Scientist: The nanobody covers a mostly helical surface of the Halobacteroidaceae UPF0122 protein JOC47_000137, where aromatic and aliphatic side chains lie among polar and charged ones.

The target is MNVKKVVRVGKLFSFYGSLLTDKQQEFVKLYYYHDLSLGEIAEEKEISRQAVFDNLKRSEEALERYEDELGMTEYYFAMQEKIEALHDKLEQVSAKLNPEETAEFKRLLAELKAHHEGELE

The starting binder is QLQLVESGGGLVQAGGSLRLSCTASGRPLVMGWFRQGPGKEREFVALINLIRGKTYYADSVKGRFTISRDNAKNTLYLQMNSLKSEDTAVYYCAASETGFLFGSNYLYWGKGTRVTVSS

Modelled complex:
Amino acid sequence: MNVKKVVRVGKLFSFYGSLLTDKQQEFVKLYYYHDLSLGEIAEEKEISRQAVFDNLKRSEEALERYEDELGMTEYYFAMQEKIEALHDKLEQVSAKLNPEETAEFKRLLAELKAHHEGELE
Amino acid sequence: QLQLVESGGGLVQAGGSLRLSCTASGRPLVMGWFRQGPGKEREFVALINLIRGKTYYADSVKGRFTISRDNAKNTLYLQMNSLKSEDTAVYYCAASETGFLFGSNYLYWGKGTRVTVSS
Repeated sequence: MNVKKVVRVGKLFSFYGSLLTDKQQEFVKLYYYHDLSLGEIAEEKEISRQAVFDNLKRSEEALERYEDELGMTEYYFAMQEKIEALHDKLEQVSAKLNPEETAEFKRLLAELKAHHEGELE
Repeated sequence: QLQLVESGGGLVQAGGSLRLSCTASGRPLVMGWFRQGPGKEREFVALINLIRGKTYYADSVKGRFTISRDNAKNTLYLQMNSLKSEDTAVYYCAASETGFLFGSNYLYWGKGTRVTVSS
């Protein structure tokens, strides 16, 4: 198993998963998120191992095409870098701020990070 | 909360054209169109990255449909030309404020507008 491929497919799926068909989404989740083998998926879905493989291959290729044309991961990581820089700057100046100012900035930054990361909890 | 309102659906003859509109209440990073035909699952139609203006089309509509935006009115359009009976569906506007297009907390949906293509 190629760990870099697993990580990449997982990230692309979080950005583009809804562009795939429901069947494609289910197979990607079973294989990449739940670690079922091709044979296990084939048995559960009562189809051939080759049909599972073909579906996954088309899905992975589609996810890569979406990124090639839309570029949303580049935007996400650029924003992440700016949020990290803001966090670092706040830490550097926090001793010069009173406690109320520090708490307000930390609260606003936490809200921004949560929104950016799409937290569900 | 991001609110989406579609309009422009209707009945049209094969070979005809129709333009769908979607007005967004916020400032999404990506918007697009999906559709669901009778007895079929919802499928992707077209998407636009509102930051860079890049677009992507499903193969079934490429060359016939054009997605565009009017930033002054915060409105997304789908120009549908050379319509076929297979294009009959409820068309949904969708948007994401974060760029994530998977999961209900990331992707907002309109109520849909019906397009019927008669032969």

Colleague: Every structure and binding effect here is computed, and none of these binders has been made or assayed. Numbering runs sequentially along each chain, without an antibody scheme. Each candidate is compared with the incumbent, the best design so far.

Scientist: Does N49->R with F100->L in the binder sacrifice binding strength?

Colleague: Yes, predicted strength falls sharply. In the starting binder, N49 hydrogen-bonds to the backbone of target L70, while F100, in the CDR3 loop, rests against target S14, F15 and Y76. The candidate has no reliable placement, so neither mutation can be blamed individually.

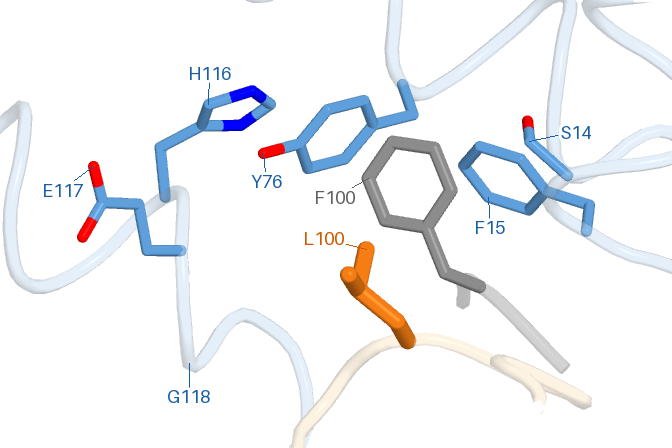
F100->L near target S14, F15 and Y76, with the old side chain gray, the new one orange and target residues blue. The close-ups each come from a single predicted structure, whose polar contacts are dashed; the text goes by what most predictions agree on, which may be fewer bonds.

Scientist: Is R52->L with F100->Y deleterious to binding?

Colleague: No, it is predicted to be advantageous, and this becomes the incumbent. Binder R52, in CDR2, gives up a salt bridge with target E74 for a leucine that grazes target L70 and G71. Tyrosine keeps phenylalanine's partners, and binder K54 gains contact with target E69 and L70. That salt bridge seems dispensable, though the credit cannot be divided between the mutations.

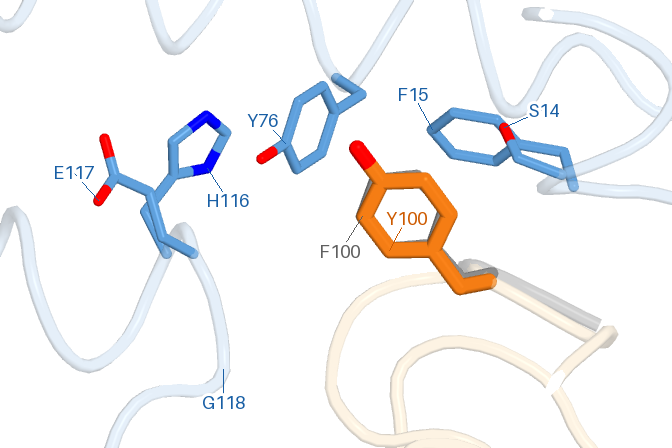
F100->Y beside target S14, F15 and Y76.

Scientist: Any binding penalty from I51->N?

Colleague: None predicted, and no bonus either, so I51 stays. Both side chains lie against target Y75, and asparagine adds a hydrogen bond to it. Elsewhere, binder L29 and V30 gain contacts, but binder L101 loses a backbone hydrogen bond with target S14. The changes may cancel.

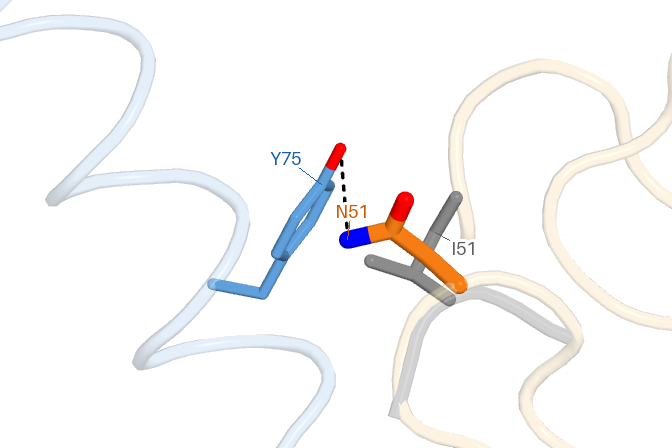
I51->N beside target Y75.

Scientist: What's F102->W with Y106->R likely to do to binding?

Colleague: Likely enhance it, by the prediction, and both carry forward. Tryptophan keeps phenylalanine's contacts with target F13, S14 and G17, reaches target K29 and Y33, and hydrogen-bonds to target Q25. Its larger ring and NH group plausibly suit this partly polar patch. However, binder position 106 also goes from brushing target E117 to resting on G118, so either mutation could contribute. Binder V30 gains contact with target M72 too.

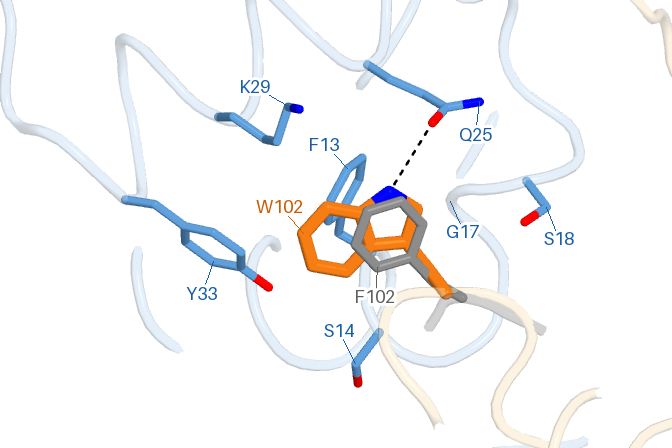
F102->W among target F13, S14, G17, Q25, K29 and Y33.

Scientist: What does V30->A with Y100->F do to affinity?

Colleague: It lowers predicted affinity, so the incumbent stands. Alanine loses valine's contact with target M72. The binder shifts, and its residue 100 keeps target F15 but exchanges S14 and Y76 for M72, Y75 and E119. Binder N49 also loses its hydrogen bond. Trimming valine may remove a hydrophobic support, but the pair doesn't isolate that.

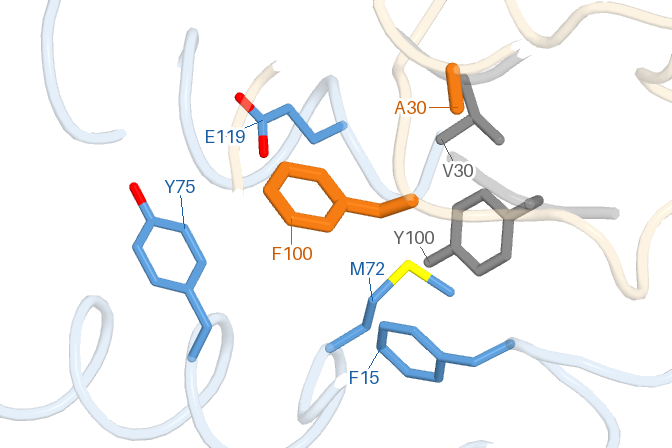
V30->A and Y100->F with target F15, M72, Y75 and E119.

Scientist: Does K54->F sacrifice binding strength?

Colleague: Yes, a great deal in the prediction. Binder K54 lies along target E69 and L70, whereas phenylalanine meets L70 and M72. The binder moves and its V30 leaves target M72; a new salt bridge from binder R42 to target D22 doesn't rescue it. A flexible, positive side chain may suit the acidic target E69 better than a rigid ring.

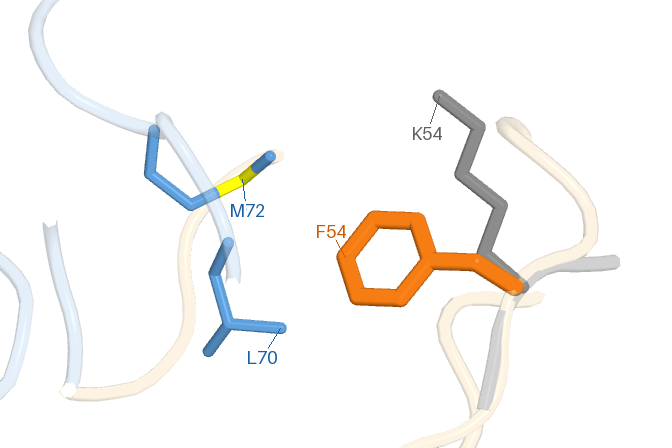
K54->F with target L70 and M72.

Scientist: Is W102->L with R106->P deleterious?

Colleague: Yes, severely, as modelled. Leucine leaves tryptophan's entire patch for target L19 and M72, giving up the hydrogen bonds to target S14 and Q25. Proline loses arginine's contact with target G118 and finds no lasting replacement. The smaller side chain, proline's constrained backbone, or both may rearrange CDR3.

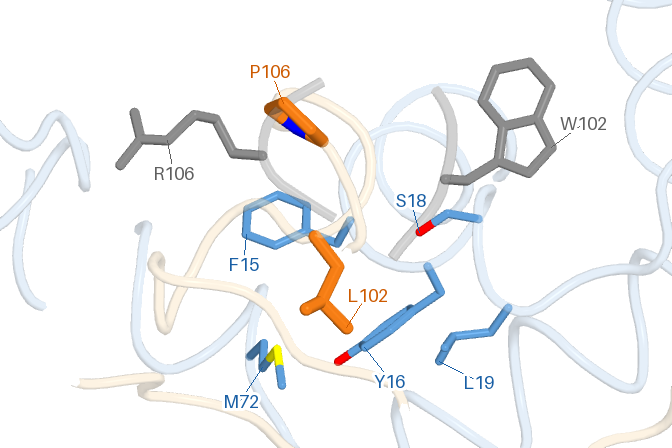
W102->L and R106->P with target F15, Y16, S18, L19 and M72.

Scientist: Any penalty from Y56->E?

Colleague: Yes, a large predicted penalty. Binder Y56 nestles against target R65, Y66, E69 and L70 and hydrogen-bonds to R65. With glutamate, the binding arrangement is uncertain. Presumably it hurts to remove a broad aromatic surface and put negative charge near target E69.

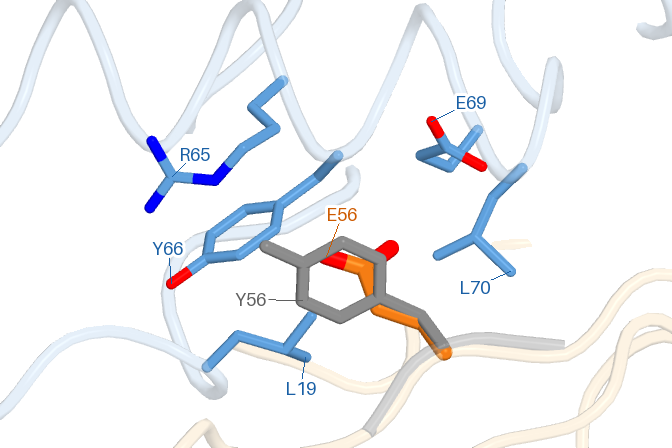
Y56->E with target R65, Y66, E69 and L70.

Scientist: What's T55->P likely to do?

Colleague: It is expected to diminish binding greatly. Binder T55 only skims target L70, and the candidate cannot be placed reliably, so contacts explain little. Proline restricts the backbone and lacks an amide hydrogen, which may distort the segment carrying binder K54 and Y56.

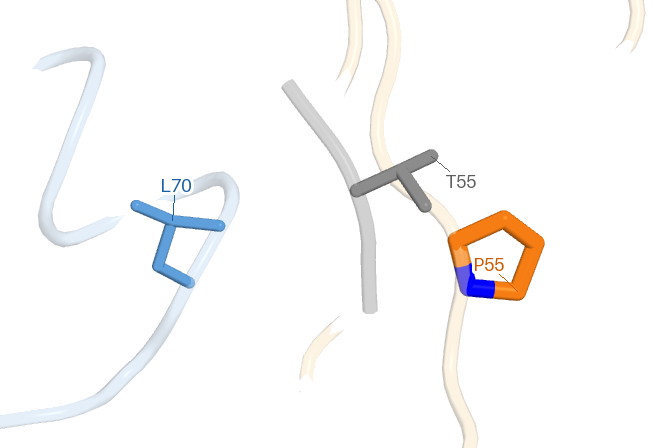
T55->P beside target L70.

Scientist: What does L101->G with W102->Q do to affinity?

Colleague: It lowers computed affinity drastically. Binder L101 leans on target F15 and makes backbone hydrogen bonds with target S14, F15 and S18, while binder W102 covers the adjoining patch. Neither replacement holds a steady contact, and the binder shifts. Glycine could in principle make those backbone bonds, which suggests that bulky side chains help hold the loop where they can form.

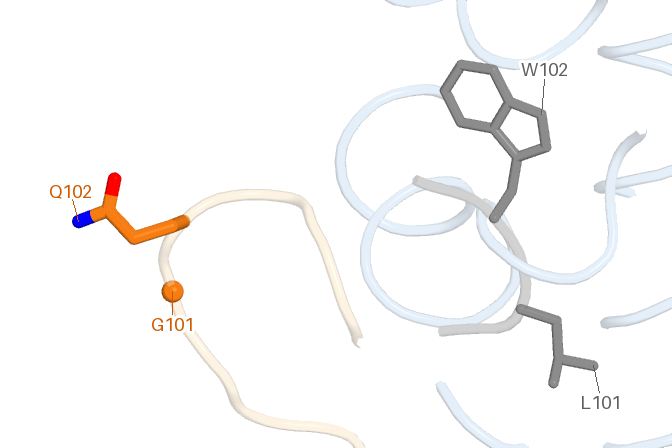
Close-up of binder mutations L101->G and W102->Q.

Scientist: Does N49->M with T98->L sacrifice strength?

Colleague: Yes, modelled strength drops. Methionine touches target L70 and M72 but cannot replace asparagine's hydrogen bond to the L70 backbone. Binder position 98 goes from several glancing contacts to resting on target G118. The binder shifts, with its I51 leaving target Y75 and its Y56 no longer lying against target R65. The lost hydrogen bond is a plausible cause, though not an isolated one.

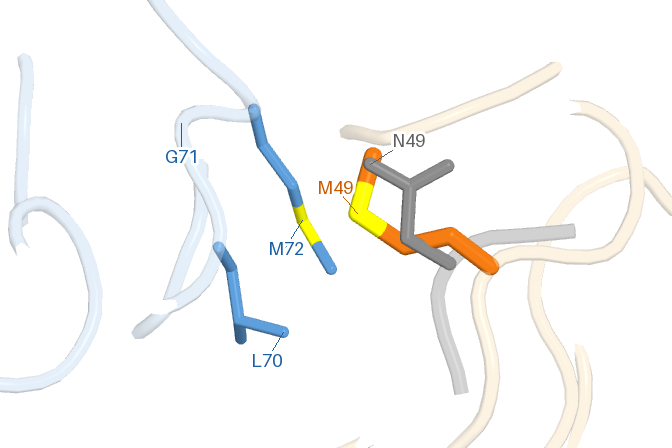
N49->M beside target L70, G71 and M72.

Scientist: Is N49->K with E97->L deleterious?

Colleague: Yes, it is predicted to be highly deleterious. Binder N49 sits against target M72 while bonding to L70, and binder E97 only brushes target H115. No dependable arrangement emerges for the candidate. Arginine, methionine and lysine at binder position 49 all accompany losses, hinting that a short amide fits best, although each comes with another mutation.

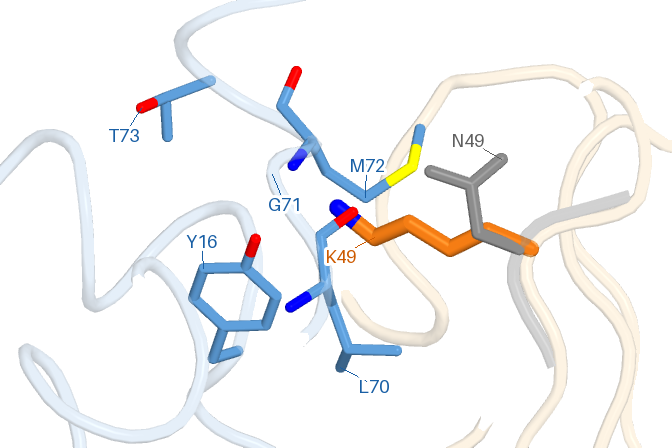
N49->K with target Y16, L70, G71, M72 and T73.

Scientist: Any binding penalty from G99->L?

Colleague: None; it's a predicted bonus, and this becomes the incumbent. Glycine scarcely reaches target F15 and M72, whereas leucine settles against both, plus target Y75 and Y76. Binder L52 also gains target Y75, and binder L101 gains target M72 while losing a backbone bond with S18. Filling this hydrophobic hollow probably explains the gain.

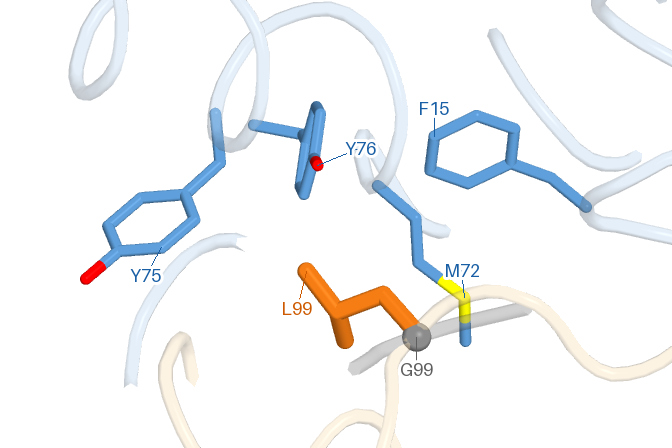
G99->L among target F15, M72, Y75 and Y76.

Scientist: What's Y100->F with W102->F likely to do?

Colleague: Likely nothing; predicted binding holds steady and the incumbent stays. Binder position 100 keeps target S14, F15 and Y76. Binder position 102 loses target Y33 and the hydrogen bond to Q25 but retains its other contacts. In this background, the rings seem to matter more than their polar groups. That also casts suspicion on V30->A in its earlier pairing with Y100->F.

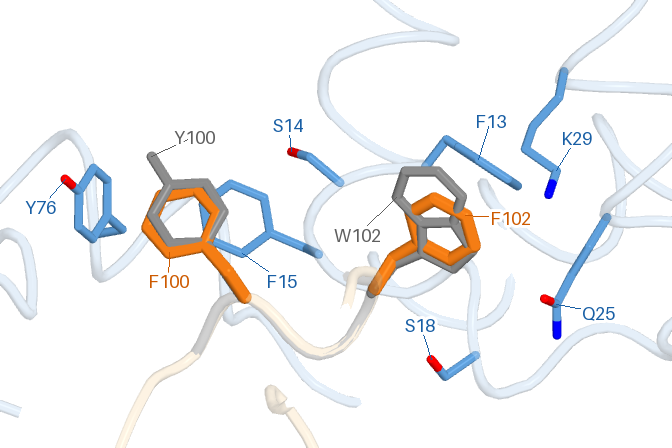
Y100->F and W102->F with target F13, S14, F15, Q25, K29 and Y76.

Scientist: What does I51->F do to affinity?

Colleague: It lowers predicted affinity. Both side chains meet target Y75, and binder E41 gains a hydrogen bond to the backbone of target K23, so the contacts don't explain the loss. Since asparagine is tolerated there, the ring may simply be too bulky.

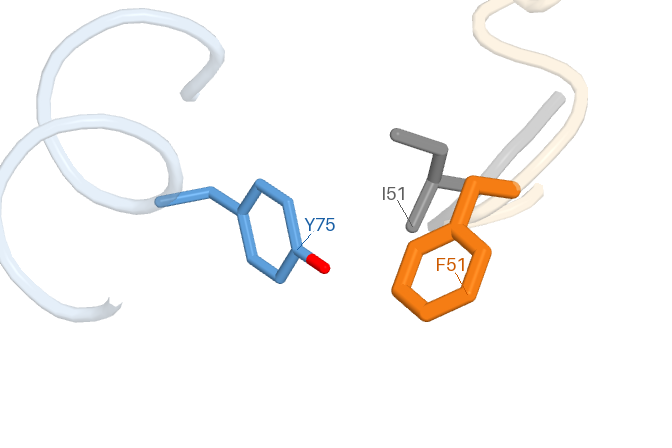
I51->F beside target Y75.

Scientist: Does L99->P with W102->S sacrifice binding strength?

Colleague: Yes, the predicted sacrifice is large. Proline keeps target F15, M72 and Y76 but loses Y75. Serine retains target G17 and S14, including the backbone bond, but loses F13, Q25, K29 and Y33. Reduced coverage probably hurts, and proline may also strain the loop.

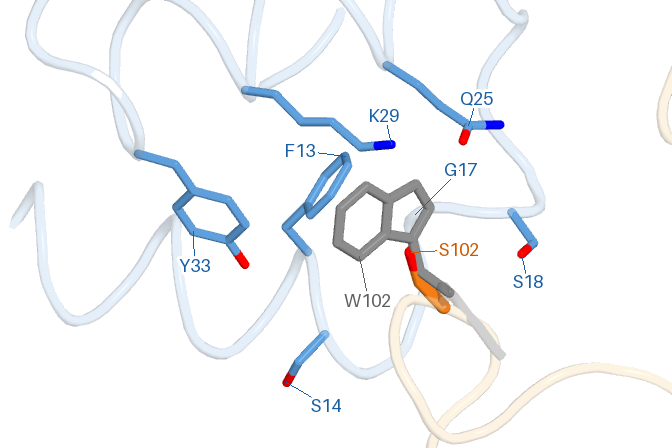
W102->S with target F13, S14, G17, Q25, K29 and Y33.

Scientist: Which design is best overall?

Colleague: The one carrying R52->L, G99->L, F100->Y, F102->W and Y106->R, which is predicted to bind far better than the start, with a confidently modelled interface.

Its sequence is QLQLVESGGGLVQAGGSLRLSCTASGRPLVMGWFRQGPGKEREFVALINLILGKTYYADSVKGRFTISRDNAKNTLYLQMNSLKSEDTAVYYCAASETLYLWGSNRLYWGKGTRVTVSS

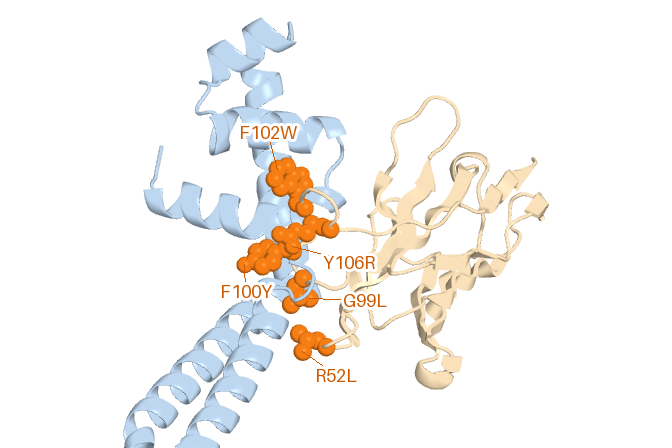
The whole final complex, with the target pale blue, the binder pale orange and side chains that differ from the start as orange spheres.

Scientist: So what does this target want from a binder?

Colleague: The predictions favor a hydrophobic CDR3: leucine at 99 against target F15, M72, Y75 and Y76, aromatic rings at 100 and 102, and L101 between them, its backbone bonded to target S14, F15 and S18. Around target R65 to M72, they favor the binder's aromatic Y56, flexible, positive K54 and, less certainly, short, hydrogen-bonding N49 and hydrophobic V30. Binder position 51 suits a modest side chain against target Y75, while binder F34, F44 and L47 cover target L19.

They disfavor phenylalanine at binder position 51 or 54, proline at 55 and glutamate at 56. From paired mutations, they also argue against long side chains at 49 and against stripping the bulk from positions 100 to 102.